The target was a DUF4375 domain-containing protein from Nitrobacteraceae.

Target sequence (possibly one domain of the protein): MHGRHRRNDPRHPGRGHLPGRHQAGHRPRTDPMKEPAMADAPSKPSWKDLAEFDLSDPESALALVEHFHGEWYNGGFSQLFANWNRADIVLIPEALRIVGAPEAAPVVEAAIALFPDDQDDWRDIALKAMLDPASPLGNKLWDLNGSLGDLEDVIQQAAEAFELKLSEDEDL

Starting nanobody (VHH), numbered sequentially like the target: EVQLVESGGGLVQAGGSLRLSCVASGIIIRNKAMAWYRQPPGNERDWVATIWLDLTGYADSVKGRFTVSRDNAKNTLYLQMNSLEPEDTATYYCWDPPKNIWGQGTLVTVSS

The predicted pose of the binder on its target:
């Protein structure tokens, strides 16, 4: 098994999986679109260290939707599920409802339903599907990427409107 | 605007080699999953290879003969095709999976 079996690599970013261990879980990343160049081959699945999310806080729900959209836009459901912890992924459907894009929630729920509900880490399953999109899981995630893509404008418009509403409330 | 431009196709005899290129503009491919697909004449598009970071995957029909790679400085995706067979004849496309963006394709014809 060659490069496609890096799931058990001891270099994975486990040390950054618990935002807030050192500080409150709101430490902003200075460059969320950039990670160190992978000159040595990527041995780590995820380098986004998502903050602890509290969906009772509207700004937290918005942040989750924005981070979700960015990761999905970059590499689809397979990349999202390979980079994120299950605990954050399962919050996405409700965050979409809160932000005002309820149409997208069932698509994300369908993607979640393809993964085992008795495991906390979906990384190896997601990596296999990403690197073999012709597999049964890869094909299903591909179709769901298309379904969510049809709703991308809805998600962005909802997020922008929600953000504006929060800003107006702050100015009051 | 995202654009993907494939090149490097041509006519080659069985057993030969070709290197395809896909130059991307409007996106940075360094951290994206990128793929090669091919469409044989009169058939559906078939997956060929995927690259994400340094991880790669290949269709069974091309394993050991094809290698996907990229040059981040040139924002270019490559497909090295060795030991070509007549059944590799197709239009080859690079693809950005989440946005369903395709290039115009480059034709590879493998003669026996």
């Amino acid at each position: 098994m060659h490069g496609r079996h890096r799931r058990n690599d001891p270099r994975h970013p486990g040390r950054g999986h618990l935002p807030g261990r050192h500080q409150a879980g709101h430490r902003p990343r200075t460059d969320p679109m950039k990670e160190p160049a992978m000159a040595d081959a990527p041995s780590k699945p995820s380098w986004k260290d998502l903050a602890e999310f509290d969906l009772s806080d509207p700004e937290s729900a918005l942040a989750l939707v924005e981070h979700f959209h960015g990761e999905w836009y970059n590499g689809g459901f397979s990349q999202l599920f390979a980079n994120w912890n299950r605990a954050d992924i399962v919050l996405i459907p409700e965050a979409l409802r809160i932000v005002g894009a309820p149409e997208a929630a069932p698509v994300v729920e369908a993607a979640i339903a393809l993964f085992p509900d008795d495991q906390d880490d979906w990384r190896d399953i997601a990596l296999k599907a990403m690197l073999d999109p012709a597999s049964p899981l890869g094909n299903k995630l591909w179709d769901l990427n298309g379904s969510l893509g049809d709703l991308e404008d809805v998600i962005q418009q909802a997020a922008e409107a929600f953000e504006l509403k929060l800003s107006e409330d702050e100015d009051l | 605007e995202v654009q993907l431009v494939e090149s490097g196709g041509g006519l080659v005899q069985a057993g030969g080699s070709l290197r395809l290129s896909c130059v991307a503009s409007g996106i940075i491919i360094r951290n994206k999953a990128m793929a090669w697909y091919r469409q044989p004449p009169g058939n559906e598009r078939d997956w060929v290879a995927t690259i994400w970071l340094d991880l790669t995957g290949y269709a069974d029909s091309v394993k050991g003969r094809f290698t996907v790679s990229r040059d981040n400085a040139k924002n270019t995706l490559y497909l090295q095709m060795n030991s070509l067979e007549p059944e590799d004849t197709a239009t080859y496309y690079c693809w950005d999976p989440p946005k369903n963006i395709w290039g115009q394709g480059t034709l590879v014809t493998v003669s026996s």

All structures and binding changes were computed rather than measured, and reflect a model's assessment of each variant's interface.

When Leu53Met was introduced into CDR2 of the starting nanobody, predicted binding was left essentially unchanged. Leu53 had rested against the target's Pro42, whereas the more flexible methionine found no lasting partner. The nanobody shifted, bringing its Thr50 against the target's Leu131. The Pro42 contact was apparently dispensable, or the new one made up for it. The starting design remained the parent sequence, the best so far and the basis for the next mutant.

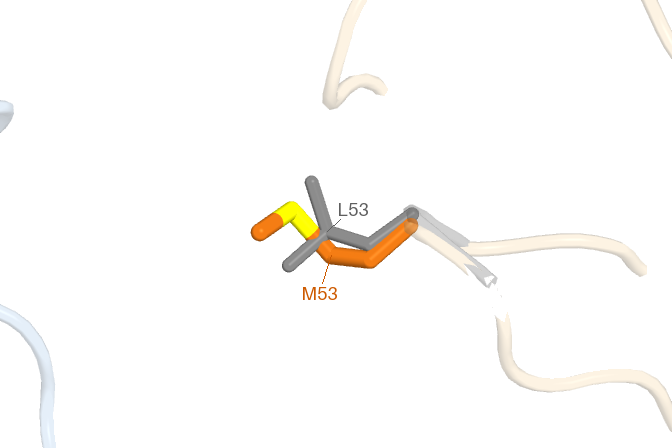
Leu53Met, with the old binder laid onto the new pose and no target residue near enough to draw; close-ups show the old side chain in gray, the new one in orange and target residues in blue. Throughout, dashed lines are the polar contacts of just the one model drawn; the description keeps to bonds found in a majority of the models.

With Pro98Trp in CDR3, predicted binding went down. Pro98 had lain against the target's Tyr73 and the loop residues Gly75 and Gly76, and the mutant could not be placed on the target with confidence. Glycines let a compact proline ring come close to the main chain, so a bulky indole probably had too little room there. Proline was kept.

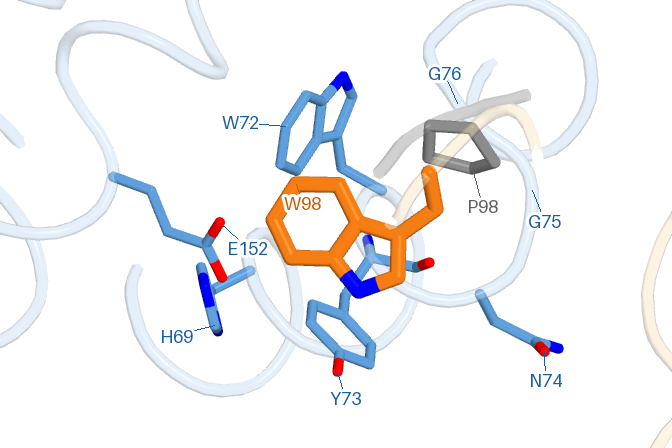
Pro98Trp laid onto the earlier design's pose, with target residues including Tyr73, Gly75 and Gly76.

Applied to the parent sequence, Tyr58Asn in CDR2 was predicted to be binding-neutral. The tyrosine had only grazed the target's Leu131, and the smaller, polar asparagine made no consistent contact. The pose moved, and the nanobody's Thr50 again settled against Leu131. Position 58 seemed to contribute little, and the substitution was not carried forward.

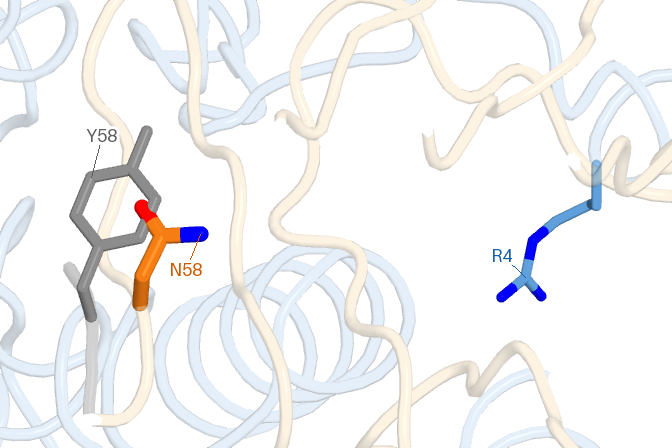
Tyr58Asn, shown with the target's Arg4.

Introducing Ala33Val into CDR1 improved predicted binding. Alanine had reached only the target's Met130. In a shifted pose, valine kept that contact and also met Gly75 and Gln79. Its extra methyl groups probably filled space that alanine had left open between these target residues. This mutant became the parent sequence.

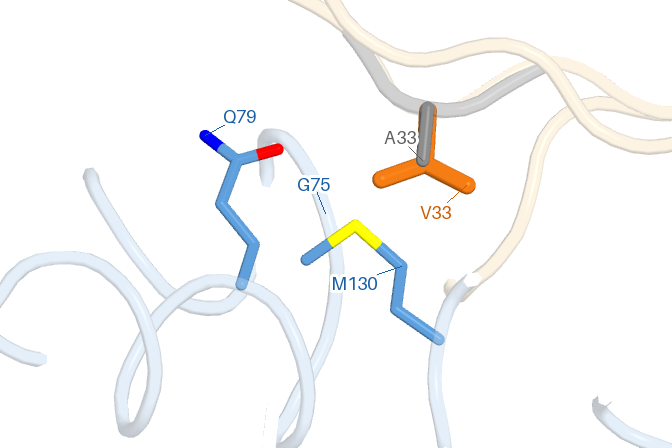
Ala33Val with the target's Gly75, Gln79 and Met130, the old binder laid onto the new pose.

When Pro98Trp was made in the Val33 background, predicted binding went down sharply. In this parent, Pro98 was nestled against the target's Trp72 and Asn145 as well as Tyr73, Gly75 and Gly76. The tryptophan mutant again had no reliable placement. The closer surroundings may have made extra bulk even harder to accommodate, although the loss of proline's rigidity could also have mattered. Pro98 stayed.

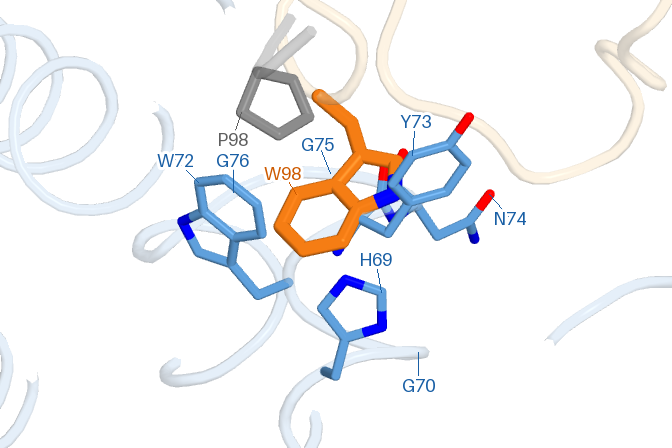
Pro98Trp in the Val33 background, laid onto the earlier design's pose, with target residues including Trp72, Tyr73, Gly75 and Gly76.

Trp95Phe, in CDR3, strongly favored binding in the prediction. Both aromatic side chains lay against the target's Trp142, so the contact changes came elsewhere, as the nanobody repositioned. Its Val33 gave up packing against the target's Gln79 but gained a hydrogen bond to it through the backbone. The nanobody's Lys99 formed a hydrogen bond to the backbone of the target's Tyr73, while its Lys32 lost one there. The smaller ring may have let CDR1 and CDR3 seat better without sacrificing the aromatic contact. Phe95 joined Val33 in the parent sequence.

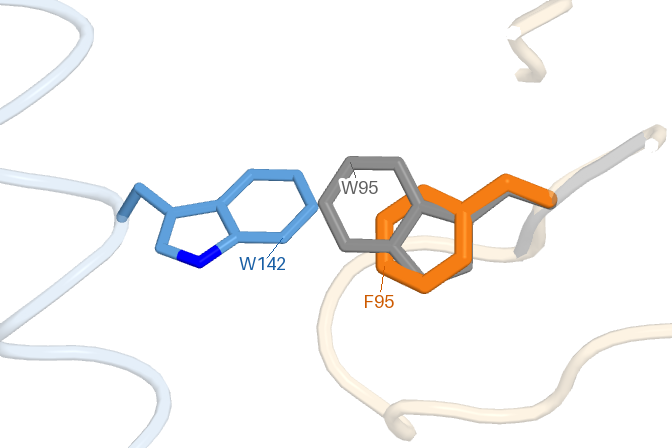
Trp95Phe with the target's Trp142, the old binder laid onto the new pose.

When Lys99Met was introduced into CDR3, predicted binding was greatly weakened. Lys99 had leaned on the target's Tyr73 and hydrogen-bonded to its backbone, and the mutant had no dependable binding mode. Methionine resembles the nonpolar stem of lysine but lacks the terminal amino group. This suggested that the hydrogen bond or the positive charge mattered, beyond simple packing. Lysine was retained.

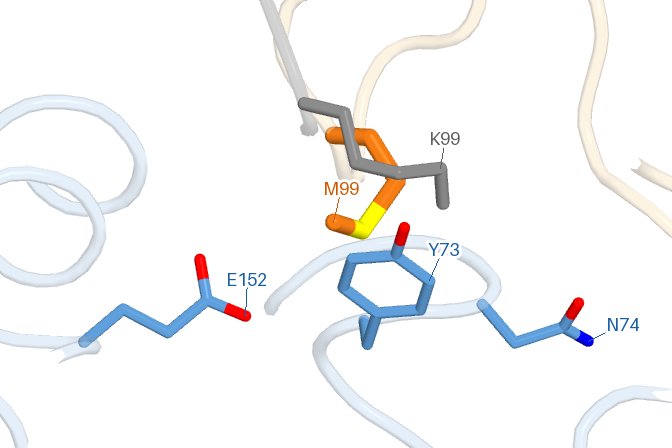
Lys99Met laid onto the earlier design's pose, with the target's Tyr73, Asn74 and Glu152.

With Lys32Ala in CDR1, predicted binding fell steeply. Lys32 had run alongside the target's Asn74 and donated a hydrogen bond to its backbone. Alanine has neither the reach nor the donor group to do the same, and the mutant's position on the target was uncertain. Lys32 therefore looked like an anchor for CDR1, and it was kept.

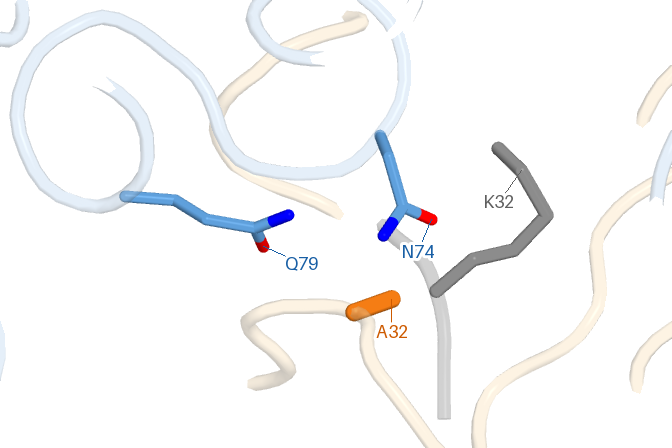
Lys32Ala, shown with the target's Asn74 and Gln79.

Applied to the same parent, Lys32Pro strongly disfavored predicted binding. In place of the lysine's hydrogen bond and packing at the target's Asn74, proline merely brushed Asn74 and Gln79. The pose shifted and the losses spread: the nanobody's Val33 lost its backbone hydrogen bond to the target's Gln79, its Trp52 left Ala82, and its Leu55 left Leu127. Proline may have distorted the loop, but since alanine also fared badly, the missing lysine side chain was the simplest shared explanation. The substitution was dropped.

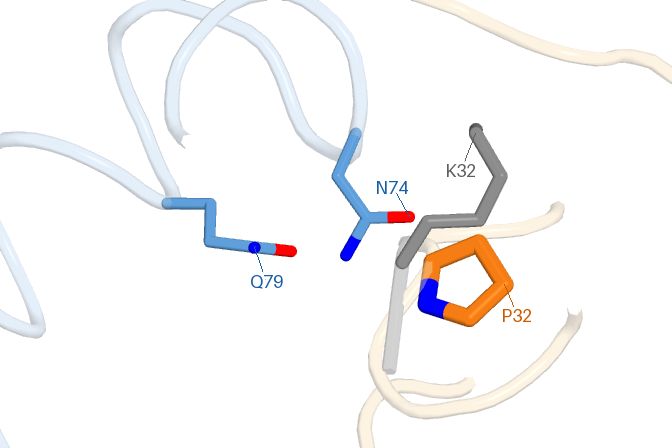
Lys32Pro with the target's Asn74 and Gln79, the old binder laid onto the new pose.

Introducing Val33Ala, which restored the original CDR1 residue, greatly weakened predicted binding. Valine had contacted the target's Gly75 and Met130, with its backbone hydrogen-bonded to Gln79. Alanine, in an altered pose, kept only Met130. It has the same backbone groups, so valine's side chain probably helped hold the loop where that bond could form. Val33 thus still mattered alongside Phe95, and it stayed.

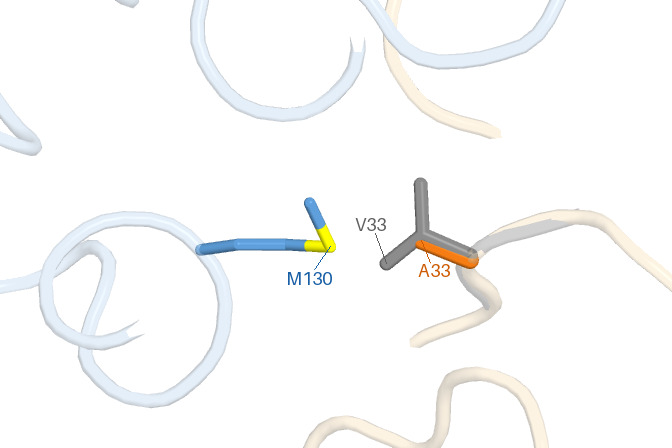
Val33Ala with the target's Met130, the old binder laid onto the new pose.

When Gly57Ser was made in CDR2, predicted binding dropped markedly. Gly57 had been in only marginal contact with the target's Leu131, yet the serine mutant could not be confidently positioned. That faint contact did not explain the loss. Even a small side chain may have crowded the interface, or the nanobody may have needed glycine's backbone freedom. Glycine was retained.

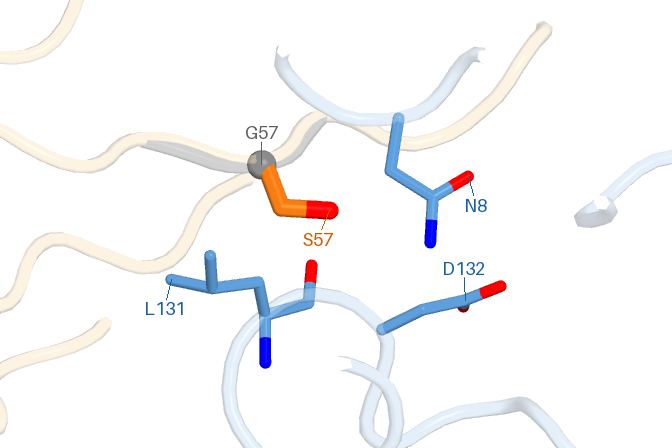
Gly57Ser laid onto the earlier design's pose, with the target's Asn8, Leu131 and Asp132.

Arg30Thr, in CDR1, was about neutral for predicted binding. Neither arginine nor threonine held a persistent contact with the target, although the pose moved. Unlike the lysines at positions 32 and 99, this basic residue had no steady partner, which probably explained why its length and charge could be spared. The parent sequence was unchanged.

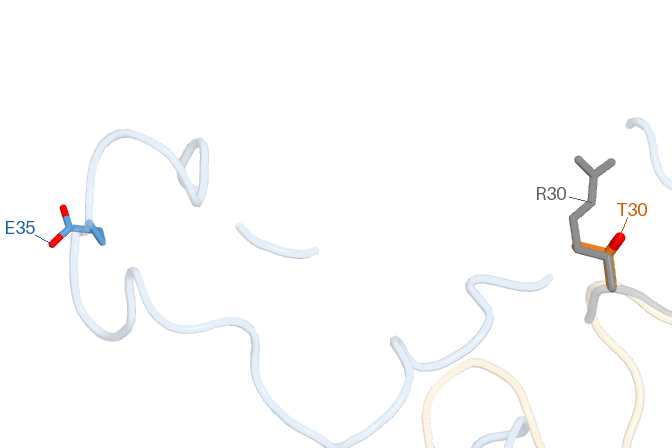
Arg30Thr, shown with the target's Glu35.

When Val33Tyr was introduced into CDR1, predicted binding was much weakened. Tyrosine kept valine's packing with the target's Gly75 and Met130 and hydrogen-bonded to the Met130 backbone, while its own backbone bonded to that of Asn74 instead of to Gln79. In the shifted pose, the nanobody's Lys32 gained a hydrogen bond to the backbone of the target's Tyr73, but its Thr50 lost Leu131 and its Trp52 lost Ala82. The large ring probably levered CDR2 out of place, at a cost the new bonds did not repay. With alanine apparently too small and tyrosine too large, valine was kept.

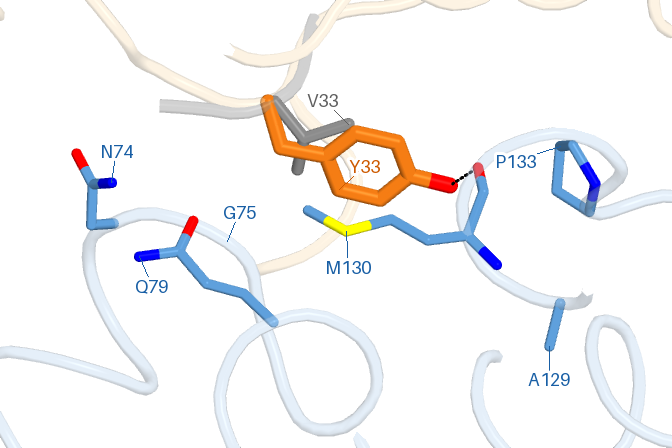
Val33Tyr with target residues including Asn74, Gly75, Gln79 and Met130, the old binder laid onto the new pose.

With Leu55Lys in CDR2, predicted binding went up. The pose shifted, but lysine lay against the same helical target residues as leucine had, Leu127 and Leu131, so the contacts did not account for the gain. Its hydrocarbon stem may have preserved the nonpolar packing while its charged tip faced solvent. Lys55 was carried into the parent sequence.

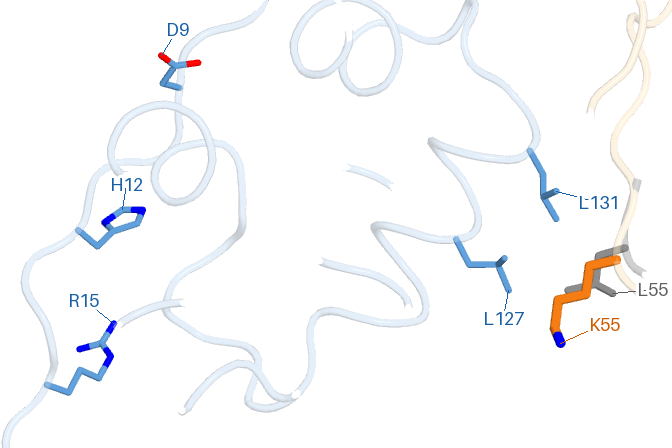
Leu55Lys with the target's Leu127 and Leu131, along with Asp9, His12 and Arg15.

Applied to this parent, Pro97Leu in CDR3 strongly disfavored predicted binding. Proline had scarcely reached the target's Trp142, and leucine made fuller contact with it, but the nanobody shifted. Its Lys99 gained a salt bridge with the target's Glu152, its Lys32 bonded to the backbone of Tyr73, and its Val33 formed a backbone-to-backbone bond with Asn74. Meanwhile, CDR1 lost the hydrogen bonds from the Asn31 backbone to Asn74, from Lys32 to the Asn74 backbone, and from the Val33 backbone to Gln79. Pro97 probably helped shape CDR3 so that this network could form, and it was retained.

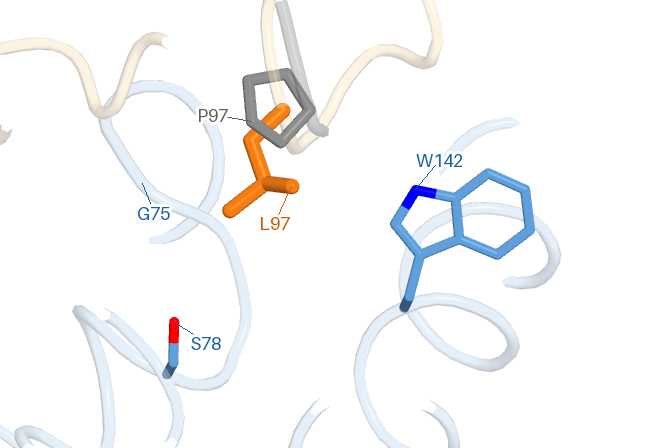
Pro97Leu with the target's Gly75, Ser78 and Trp142, the old binder laid onto the new pose.

The best design overall carried Ala33Val, Leu55Lys and Trp95Phe. It had a confidently modelled interface and was predicted to bind far better than the starting nanobody.

Final sequence: EVQLVESGGGLVQAGGSLRLSCVASGIIIRNKVMAWYRQPPGNERDWVATIWLDKTGYADSVKGRFTVSRDNAKNTLYLQMNSLEPEDTATYYCFDPPKNIWGQGTLVTVSS

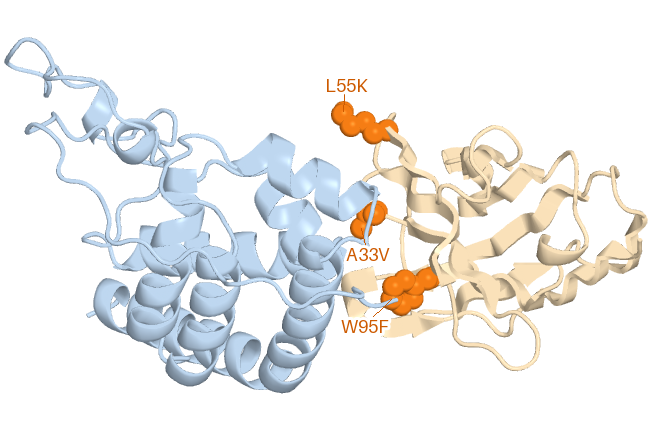
The whole final complex, with the target in pale blue, the binder in pale orange and the side chains that differ from the start as orange spheres.

The predictions favored a binder that combined hydrogen bonds to the target's Tyr73, Asn74 and Gln79 with closely fitted nonpolar packing. On the polar side, they favored lysines at binder positions 32 and 99, reaching the backbones of Asn74 and Tyr73, supported by backbone bonds from binder residues 31 and 33. For packing, they favored a medium-sized valine at 33 against the target's Gly75 and Met130, a compact proline at 98 over Gly75 and Gly76, and phenylalanine rather than tryptophan at 95 against Trp142.

The target's nonpolar patch around Leu127, Met130 and Leu131 was covered by the binder's Trp47, Thr50, Trp52 and Lys55, with Trp52 also hydrogen-bonding to Gln79. Of these, only position 55 was varied, and lysine was preferred to leucine. Positions 30, 53 and 58 each tolerated the substitution tried. The predictions argued against replacing Lys32 or Lys99 with nonpolar residues, shrinking Val33, putting large aromatics at 33 or 98, and replacing Gly57 or Pro97 merely because they made little contact. New hydrogen bonds or a salt bridge did not rescue predicted binding when the established CDR1 bonds or CDR2 packing were lost.